The binder covers a patch of helices and loops on a winged helix DNA-binding protein from Actinomycetes. Hydrophobic side chains make up much of this surface, with arginine and lysine among them.

Target sequence: MADRPTIGVLLFIAYRAIENEAFAALAAAGHTDITRAQGKLLQRVAEDGSRITELAESAQVTKQTAGYLVDQLVRAGYLERAPDPTDARARLVRLTDKAERLRPVADRAVAEVEARWAAHLGERRMAQLQDILVRLREITDPYLGADDY

Starting minibinder, 64 residues: PEFTPEFIIELAKKAVENGDFFPLEFYWDEIKAGADDDVLDELEQLAKDSGSQMLQYIVNMLRQ

Backbone model:
Amino acid sequence: MADRPTIGVLLFIAYRAIENEAFAALAAAGHTDITRAQGKLLQRVAEDGSRITELAESAQVTKQTAGYLVDQLVRAGYLERAPDPTDARARLVRLTDKAERLRPVADRAVAEVEARWAAHLGERRMAQLQDILVRLREITDPYLGADDY
Amino acid sequence: PEFTPEFIIELAKKAVENGDFFPLEFYWDEIKAGADDDVLDELEQLAKDSGSQMLQYIVNMLRQ
Repeated sequence: MADRPTIGVLLFIAYRAIENEAFAALAAAGHTDITRAQGKLLQRVAEDGSRITELAESAQVTKQTAGYLVDQLVRAGYLERAPDPTDARARLVRLTDKAERLRPVADRAVAEVEARWAAHLGERRMAQLQDILVRLREITDPYLGADDY
Repeated sequence: PEFTPEFIIELAKKAVENGDFFPLEFYWDEIKAGADDDVLDELEQLAKDSGSQMLQYIVNMLRQ
């Protein structure tokens, strides 16, 4: 057995703890009708709506799978279908108010996890961890600096 | 292809064979609900064969 997990495994463990708390908080707030797959797909929906093909590519699933998840989310009231205003032959899916109400619940859960980590590590080390991750983002986030100018 | 428990389990096996943990994380709830001990044993062996620490960790968590 390796003495130390790789950095990738360590980052996954930490991220998973945050995600577990967020989903637990959604369930506690009464959102028991959403799976992780559905929640992950919801996170990919753009503010102005997304085409199913875009969602499939972003979520790394087939178009059929994305369509199935979208159907489930529409039936549960988290998504709605609408015509694409830029292409009358295309359809968009958009977040409903129900889906938008998930965000503050999840955000609060994440903040509570971060507070718990700060209590465990100490405020200084927690701030250092955040600074390190922000610096790593410069070479890990393909969307950093996406502003066009 | 129809989105069935069998389809999701096959997708999980292919993902592990290819060294890709994303489908296991994405369909976690479905895999955990649909995988019996024989499937979990197979996924565990595939993860070991892959040499990926990430896959081995993730498959171990499915059993819990």

Binder helix 2 lies against target A37, K40, A59 and their neighbours, while helix 4 covers target V9, F12 and I13. All structures and outcomes here are computer predictions, not measurements. Each trial modifies the running best, initially the starting design.

## Trial 1: Y27N

Is complex formation favoured or disfavoured by Y27N? It is predicted to be disfavoured. Binder Y27, in helix 2, rests on target A37 and T65, a contact that small, polar asparagine probably cannot replace. The variant has no reliable pose to confirm this.

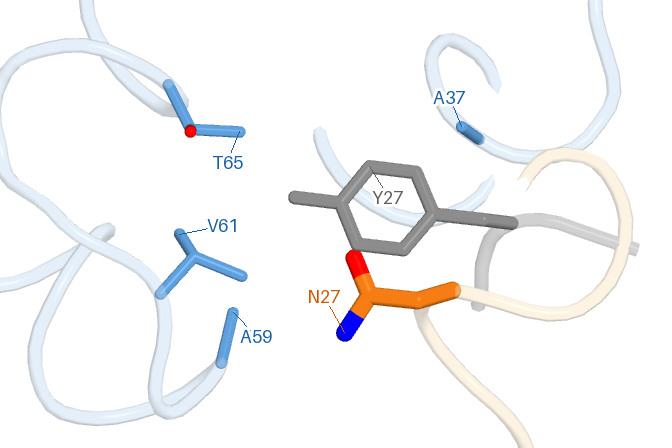
Y27N beside target A37, A59, V61 and T65, with the old side chain gray, the new one orange and target residues blue. Dashes in these pictures mark polar contacts in a single prediction; only those that persist from model to model count as bonds in the text.

## Trial 2: Y27F

Does the Y27F variant hold the target more tightly? Seemingly not; its predicted grip stays similar, so tyrosine stays. Phenylalanine still meets target A37 and T65, suggesting that the ring matters more than the hydroxyl.

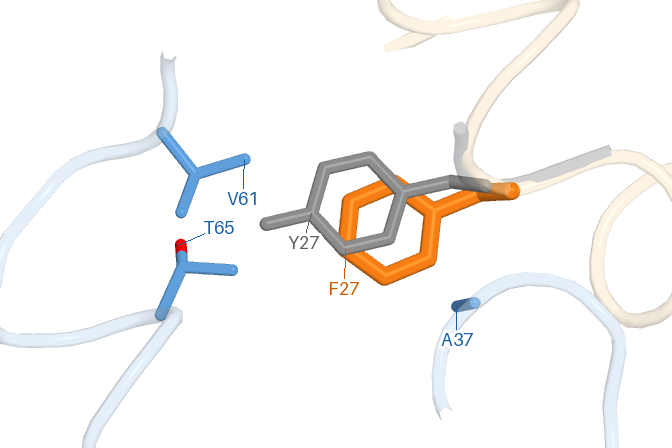
Y27F beside target A37, V61 and T65.

## Trial 3: M54I

Does M54I reduce the binder's affinity? No, predicted affinity is about the same, and methionine is retained. In helix 4, isoleucine keeps target V9 and exchanges target F12 for G8, apparently an even trade.

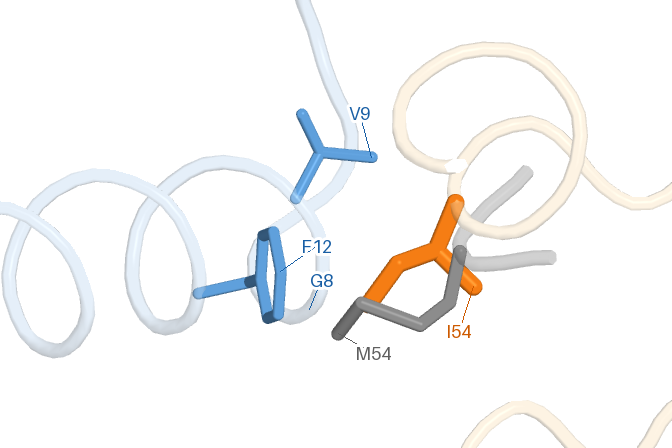
M54I with target G8, V9 and F12.

## Trial 4: F21V and Q53L

How do F21V and Q53L alter recognition of the target? Predicted recognition worsens, and the binder's placement becomes uncertain. Leucine cannot make the side-chain hydrogen bond from binder Q53, in helix 4, to the backbone of target T6. Binder F21 only grazes target F12 but may support helix 2, so either substitution could be responsible.

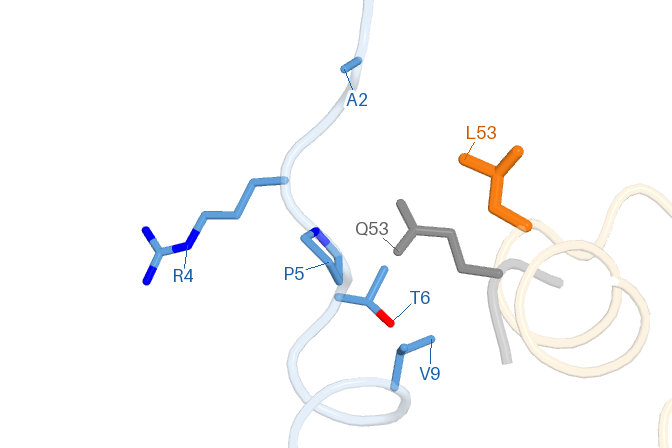
Q53L near target R4, P5, T6 and V9.

## Trial 5: F22Y and E25D

Would you expect F22Y with E25D to leave the target bound more firmly? The prediction is yes, and this pair in helix 2 enters the running best. Tyrosine keeps the packing on target A59 and Q60 and adds a hydrogen bond to the A59 backbone. The shorter aspartate preserves salt bridges to target R16 and K40 and, in this model, avoids the like charge of target E19. Either may help, despite binder F3 losing its contacts.

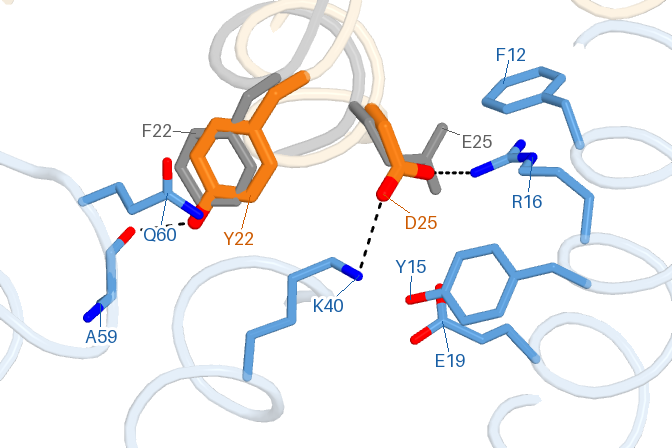
F22Y and E25D with target R16, E19, K40, A59 and Q60.

## Trial 6: F26L and E30I

Do F26L and E30I favour or disfavour the complex? They strongly disfavour it in the prediction, which yields no dependable pose. Binder F26 nestles among target A37, K40, V61 and L69, a space leucine may fill poorly. Binder E30, further along helix 2, only brushes target T35 and A37, but this trial cannot separate their effects.

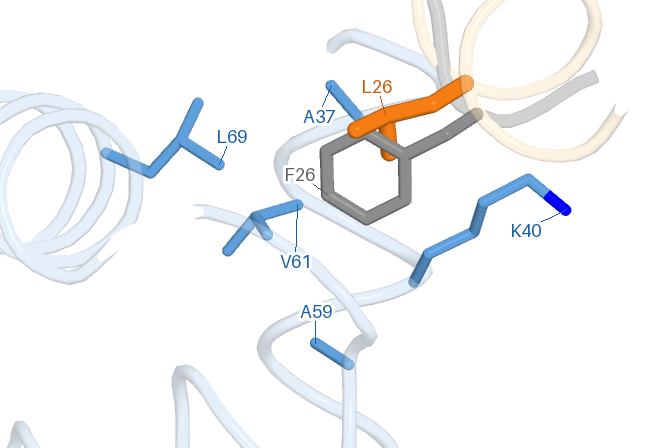
F26L among target A37, K40, V61 and L69.

## Trial 7: I58K

Does the I58K variant hold on more tightly? Seemingly not; its modelled grip loosens greatly, with no settled pose. Binder I58, in helix 4, lies against target F12, and lysine would probably bury a charge at this greasy contact.

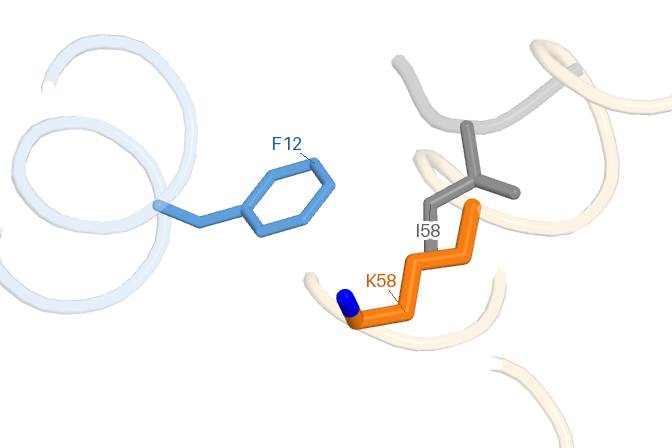
I58K beside target F12.

## Trial 8: D25H and D29H

Do D25H and D29H reduce affinity? Yes, predicted affinity falls sharply, and the binder cannot be placed reliably. Binder D25 pairs with target R16 and K40, while binder D29 hydrogen-bonds to the backbone of target R36. Bulkier, mostly neutral histidines seem poorly suited to this positive patch.

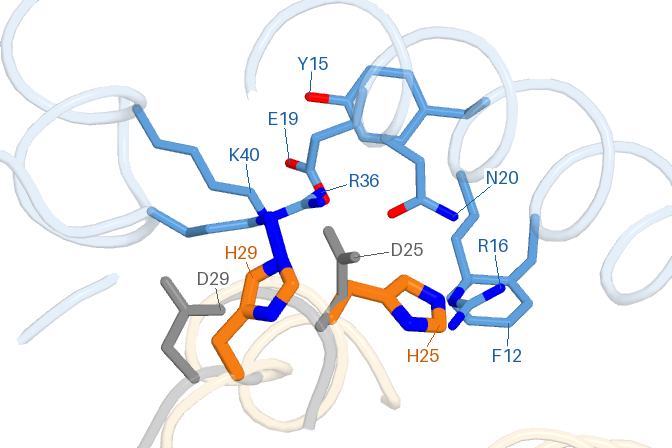
D25H and D29H near target F12, R16, R36 and K40.

## Trial 9: Y22Q and Q53N

What do Y22Q and Q53N do to recognition? It is predicted to worsen. Binder Q22 keeps the hydrogen bond to target A59 but loses the ring's packing on A59 and Q60. The shorter binder N53 gives up the bond to target T6 and merely skims V9. Both losses may contribute.

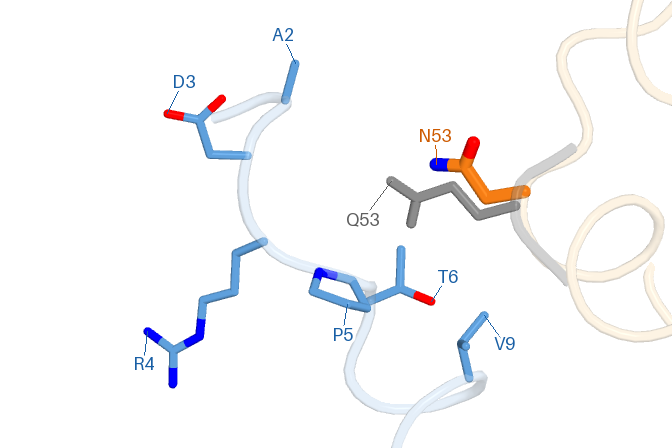
Q53N near target R4, T6 and V9.

## Trial 10: Y22F and W28Q

Do you think Y22F with W28Q binds the target more firmly than the running best? No, far less firmly by prediction, and with no trustworthy pose. Binder position 22 loses the hydroxyl that reaches target A59, and position 28 loses the broad ring lying against target R16. Tryptophan often suits arginine, though its share of this loss is not isolated.

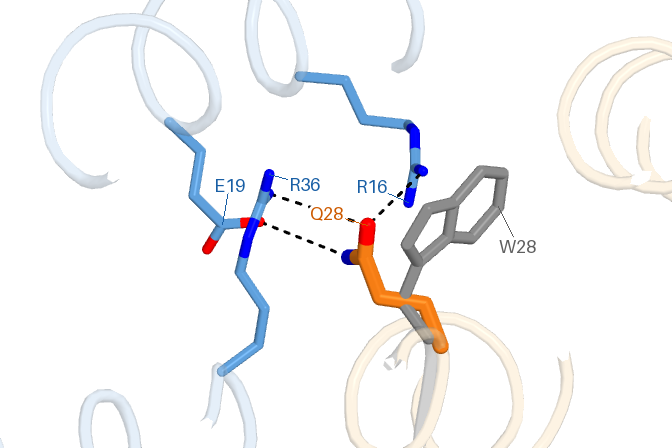
W28Q with target R16, E19 and R36.

## Trial 11: Y27W

Is complex formation favoured or disfavoured by Y27W? It is computed to be favoured, and the substitution is carried forward. In the running best, binder Y27 scarcely reaches target V61 and T65. Tryptophan settles onto target A37, T65 and L69, so its larger ring probably buries more hydrophobic surface.

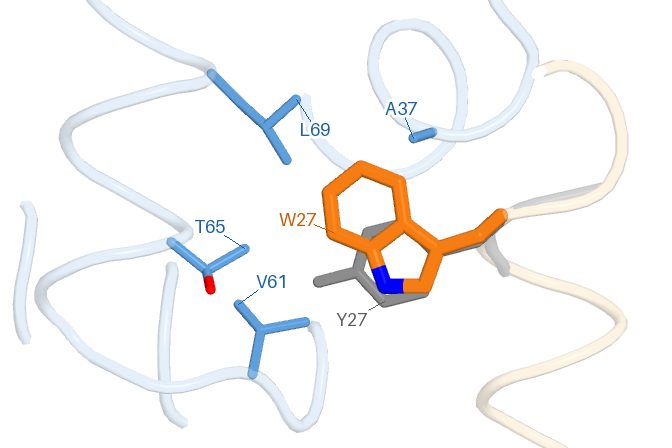
Y27W beside target A37, V61, T65 and L69.

## Trial 12: F26E

Does F26E tighten the binder's hold? Seemingly not; the predicted hold is far looser. Glutamate stays against target A37, with a hydrogen bond between their backbones, but loses the ring's contacts with target K40, V61 and L69. Binder Y22 also leaves target A59 and Q60. A backbone bond appears to be poor compensation for hydrophobic packing.

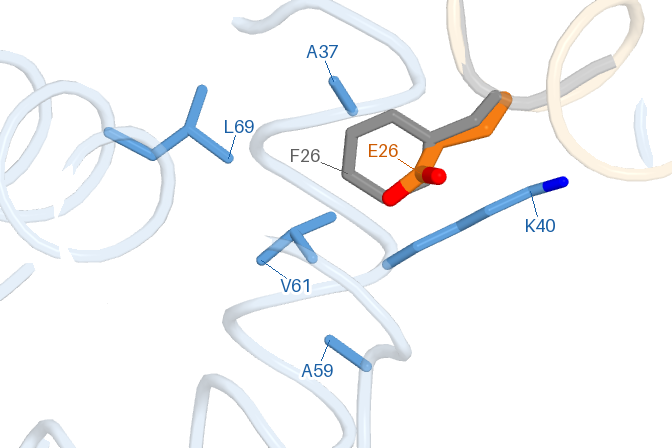
F26E among target A37, K40, V61 and L69.

## Trial 13: D29W

Does D29W reduce affinity? Yes, computed affinity drops steeply. In the running best, binder D29 makes both a backbone hydrogen bond and a salt bridge with target R36. Tryptophan leans on target T35 and R36 but makes neither, suggesting that this site prefers a carboxylate to bulk, even though binder D25 picks up a salt bridge to that arginine.

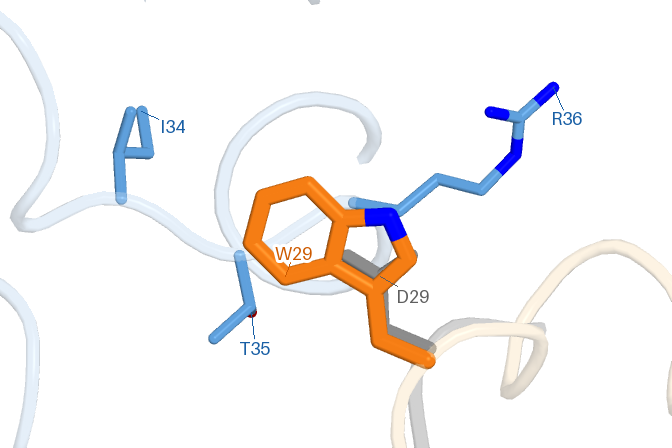
D29W beside target I34, T35 and R36.

## Trial 14: E30I

How does E30I alone alter recognition? Modelled recognition worsens. Binder E30 hardly touches target T35, and isoleucine finds no lasting contact. The cost may be indirect: binder W27 loses target L69, and binder D29 loses its salt bridge to target R36. The larger drop in trial 6 hints that F26L added harm there, although the background differs.

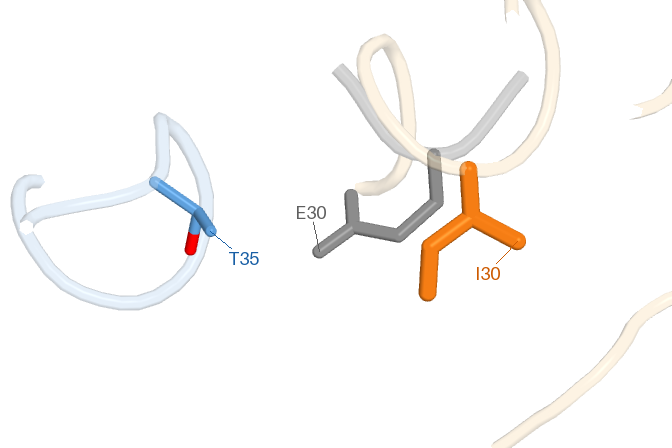
E30I near target T35.

## Trial 15: F26D and I58L

Would you guess that F26D with I58L leaves the target bound more firmly? No, predicted binding is much weaker, with no convincing pose. Aspartate, like glutamate earlier, puts a charge where binder F26 meets target V61 and L69. Leucine may also fit target F12 differently, but is not tested alone.

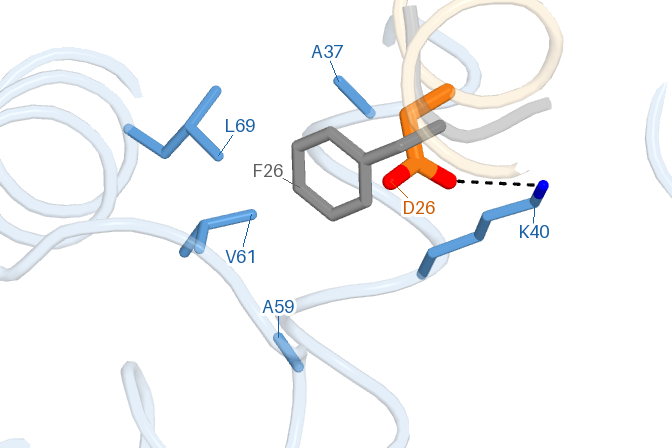
F26D among target A37, K40, V61 and L69.

## Trial 16: Y57V

Does Y57V favour or disfavour the complex? It strongly favours it in the prediction, and joins the running best. In helix 4, valine keeps tyrosine's contacts with target V9 and I13 but releases F12. Binder M61 now reaches that ring, while binder D25 and D29 gain packing on target Y15 and T35, respectively. The smaller side chain may let both helices seat more closely.

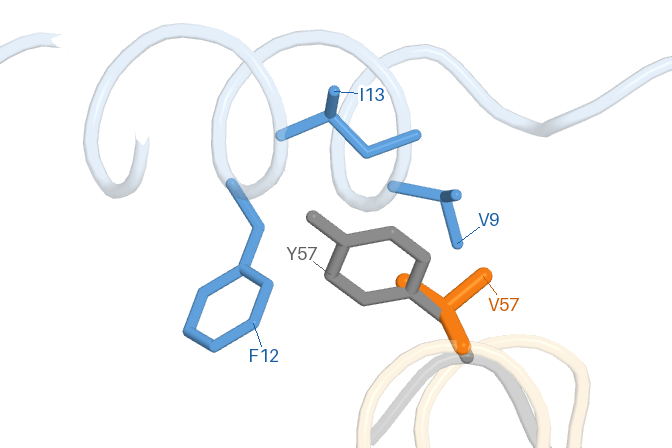
Y57V with target V9, F12 and I13.

## Trial 17: E30D

Does the E30D variant grip more tightly? Seemingly not; its computed grip loosens. Aspartate loses the faint contacts with target T35 and A37. Binder Q53 also loses a hydrogen bond to target R4, though binder F26 gains one to target A37. Since isoleucine fares worse here too, glutamate's length may matter, but the contacts offer no clear explanation.

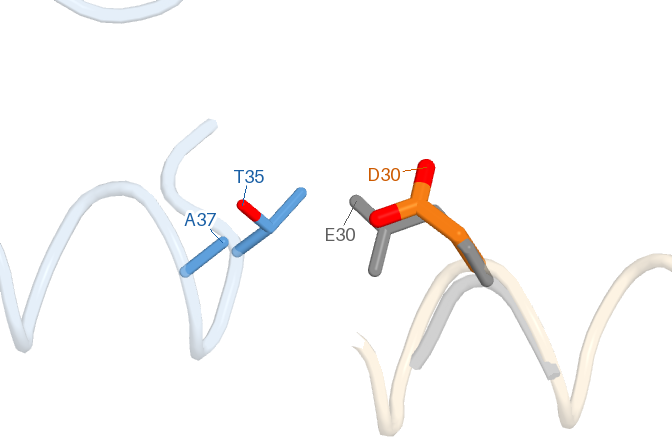
E30D near target T35 and A37.

## Trial 18: M54I and Q56W

Do M54I and Q56W reduce affinity? Yes, they are predicted to. Binder I54 keeps target V9, but both it and binder D25 lose target F12. Binder position 56, in helix 4, has no steady target contact before or after. M54I was neutral earlier, so the cost may come from tryptophan or from the changed background.

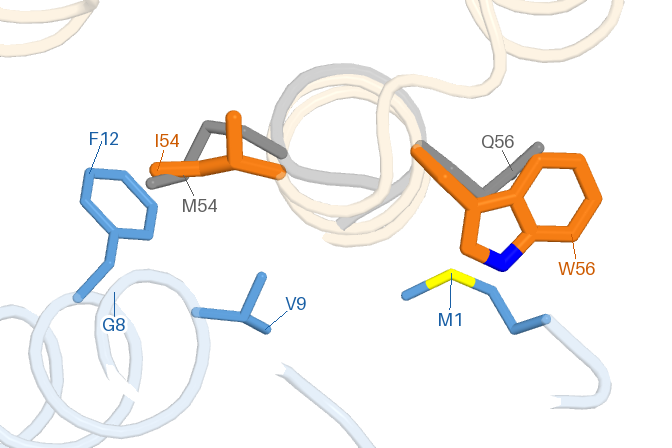
M54I and Q56W with target G8, V9 and F12.

## Trial 19: W27V and M61R

How do W27V and M61R change recognition? Predicted recognition becomes far worse, leaving the pose unresolved. Valine is probably too small to span target A37, T65 and L69. Binder M61, in helix 4, touches target F12, I13 and R16, where arginine would bring a charge beside hydrophobic groups and another positive charge. Either could explain the drop.

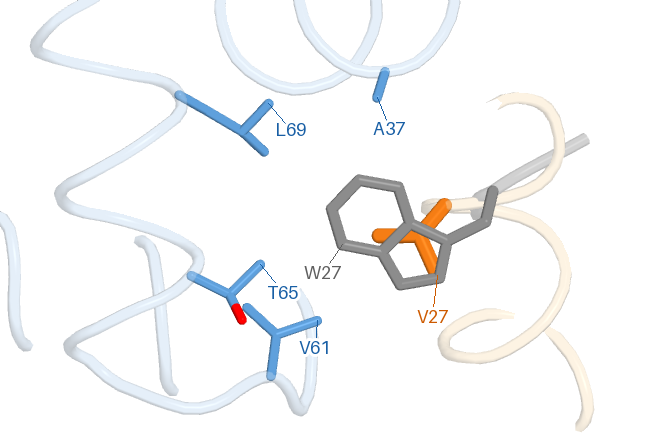
W27V beside target A37, V61, T65 and L69.

## The resulting design

The best design overall comes from trial 16. It carries F22Y, E25D, Y27W and Y57V, and is predicted to bind far better than the start, with a confidently modelled interface.

Final sequence: PEFTPEFIIELAKKAVENGDFYPLDFWWDEIKAGADDDVLDELEQLAKDSGSQMLQVIVNMLRQ

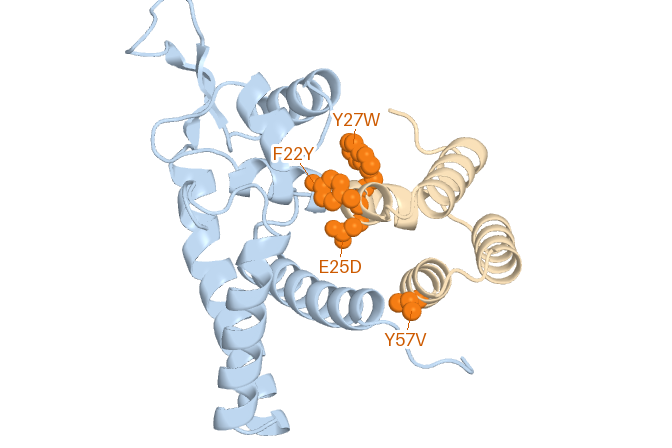
The final complex, with the target pale blue, the binder pale orange and side chains that differ from the start as orange spheres.

On binder helix 2, the predictions favour aromatic rings interspersed with short acids. Y22 covers target A59 and Q60, F26 and W27 share the patch around target A37 and L69, and W28 lies against target F12, R16 and R36. Binder D25 pairs with target R16 and K40, despite lying near E19 in the final model, and binder D29 pairs with target R36. Glutamate is preferred at binder position 30, although it makes little contact.

On helix 4, they favour hydrophobic M54, V57, I58 and M61 over target V9, F12 and I13, with compact valine preferred to tyrosine at 57, and binder Q53 hydrogen-bonding to the backbone of target R4 and T6. The binder changes to avoid are a charge at 26 or 58, a small side chain at 27, and bulky rings in place of the aspartates that face the target's positive residues.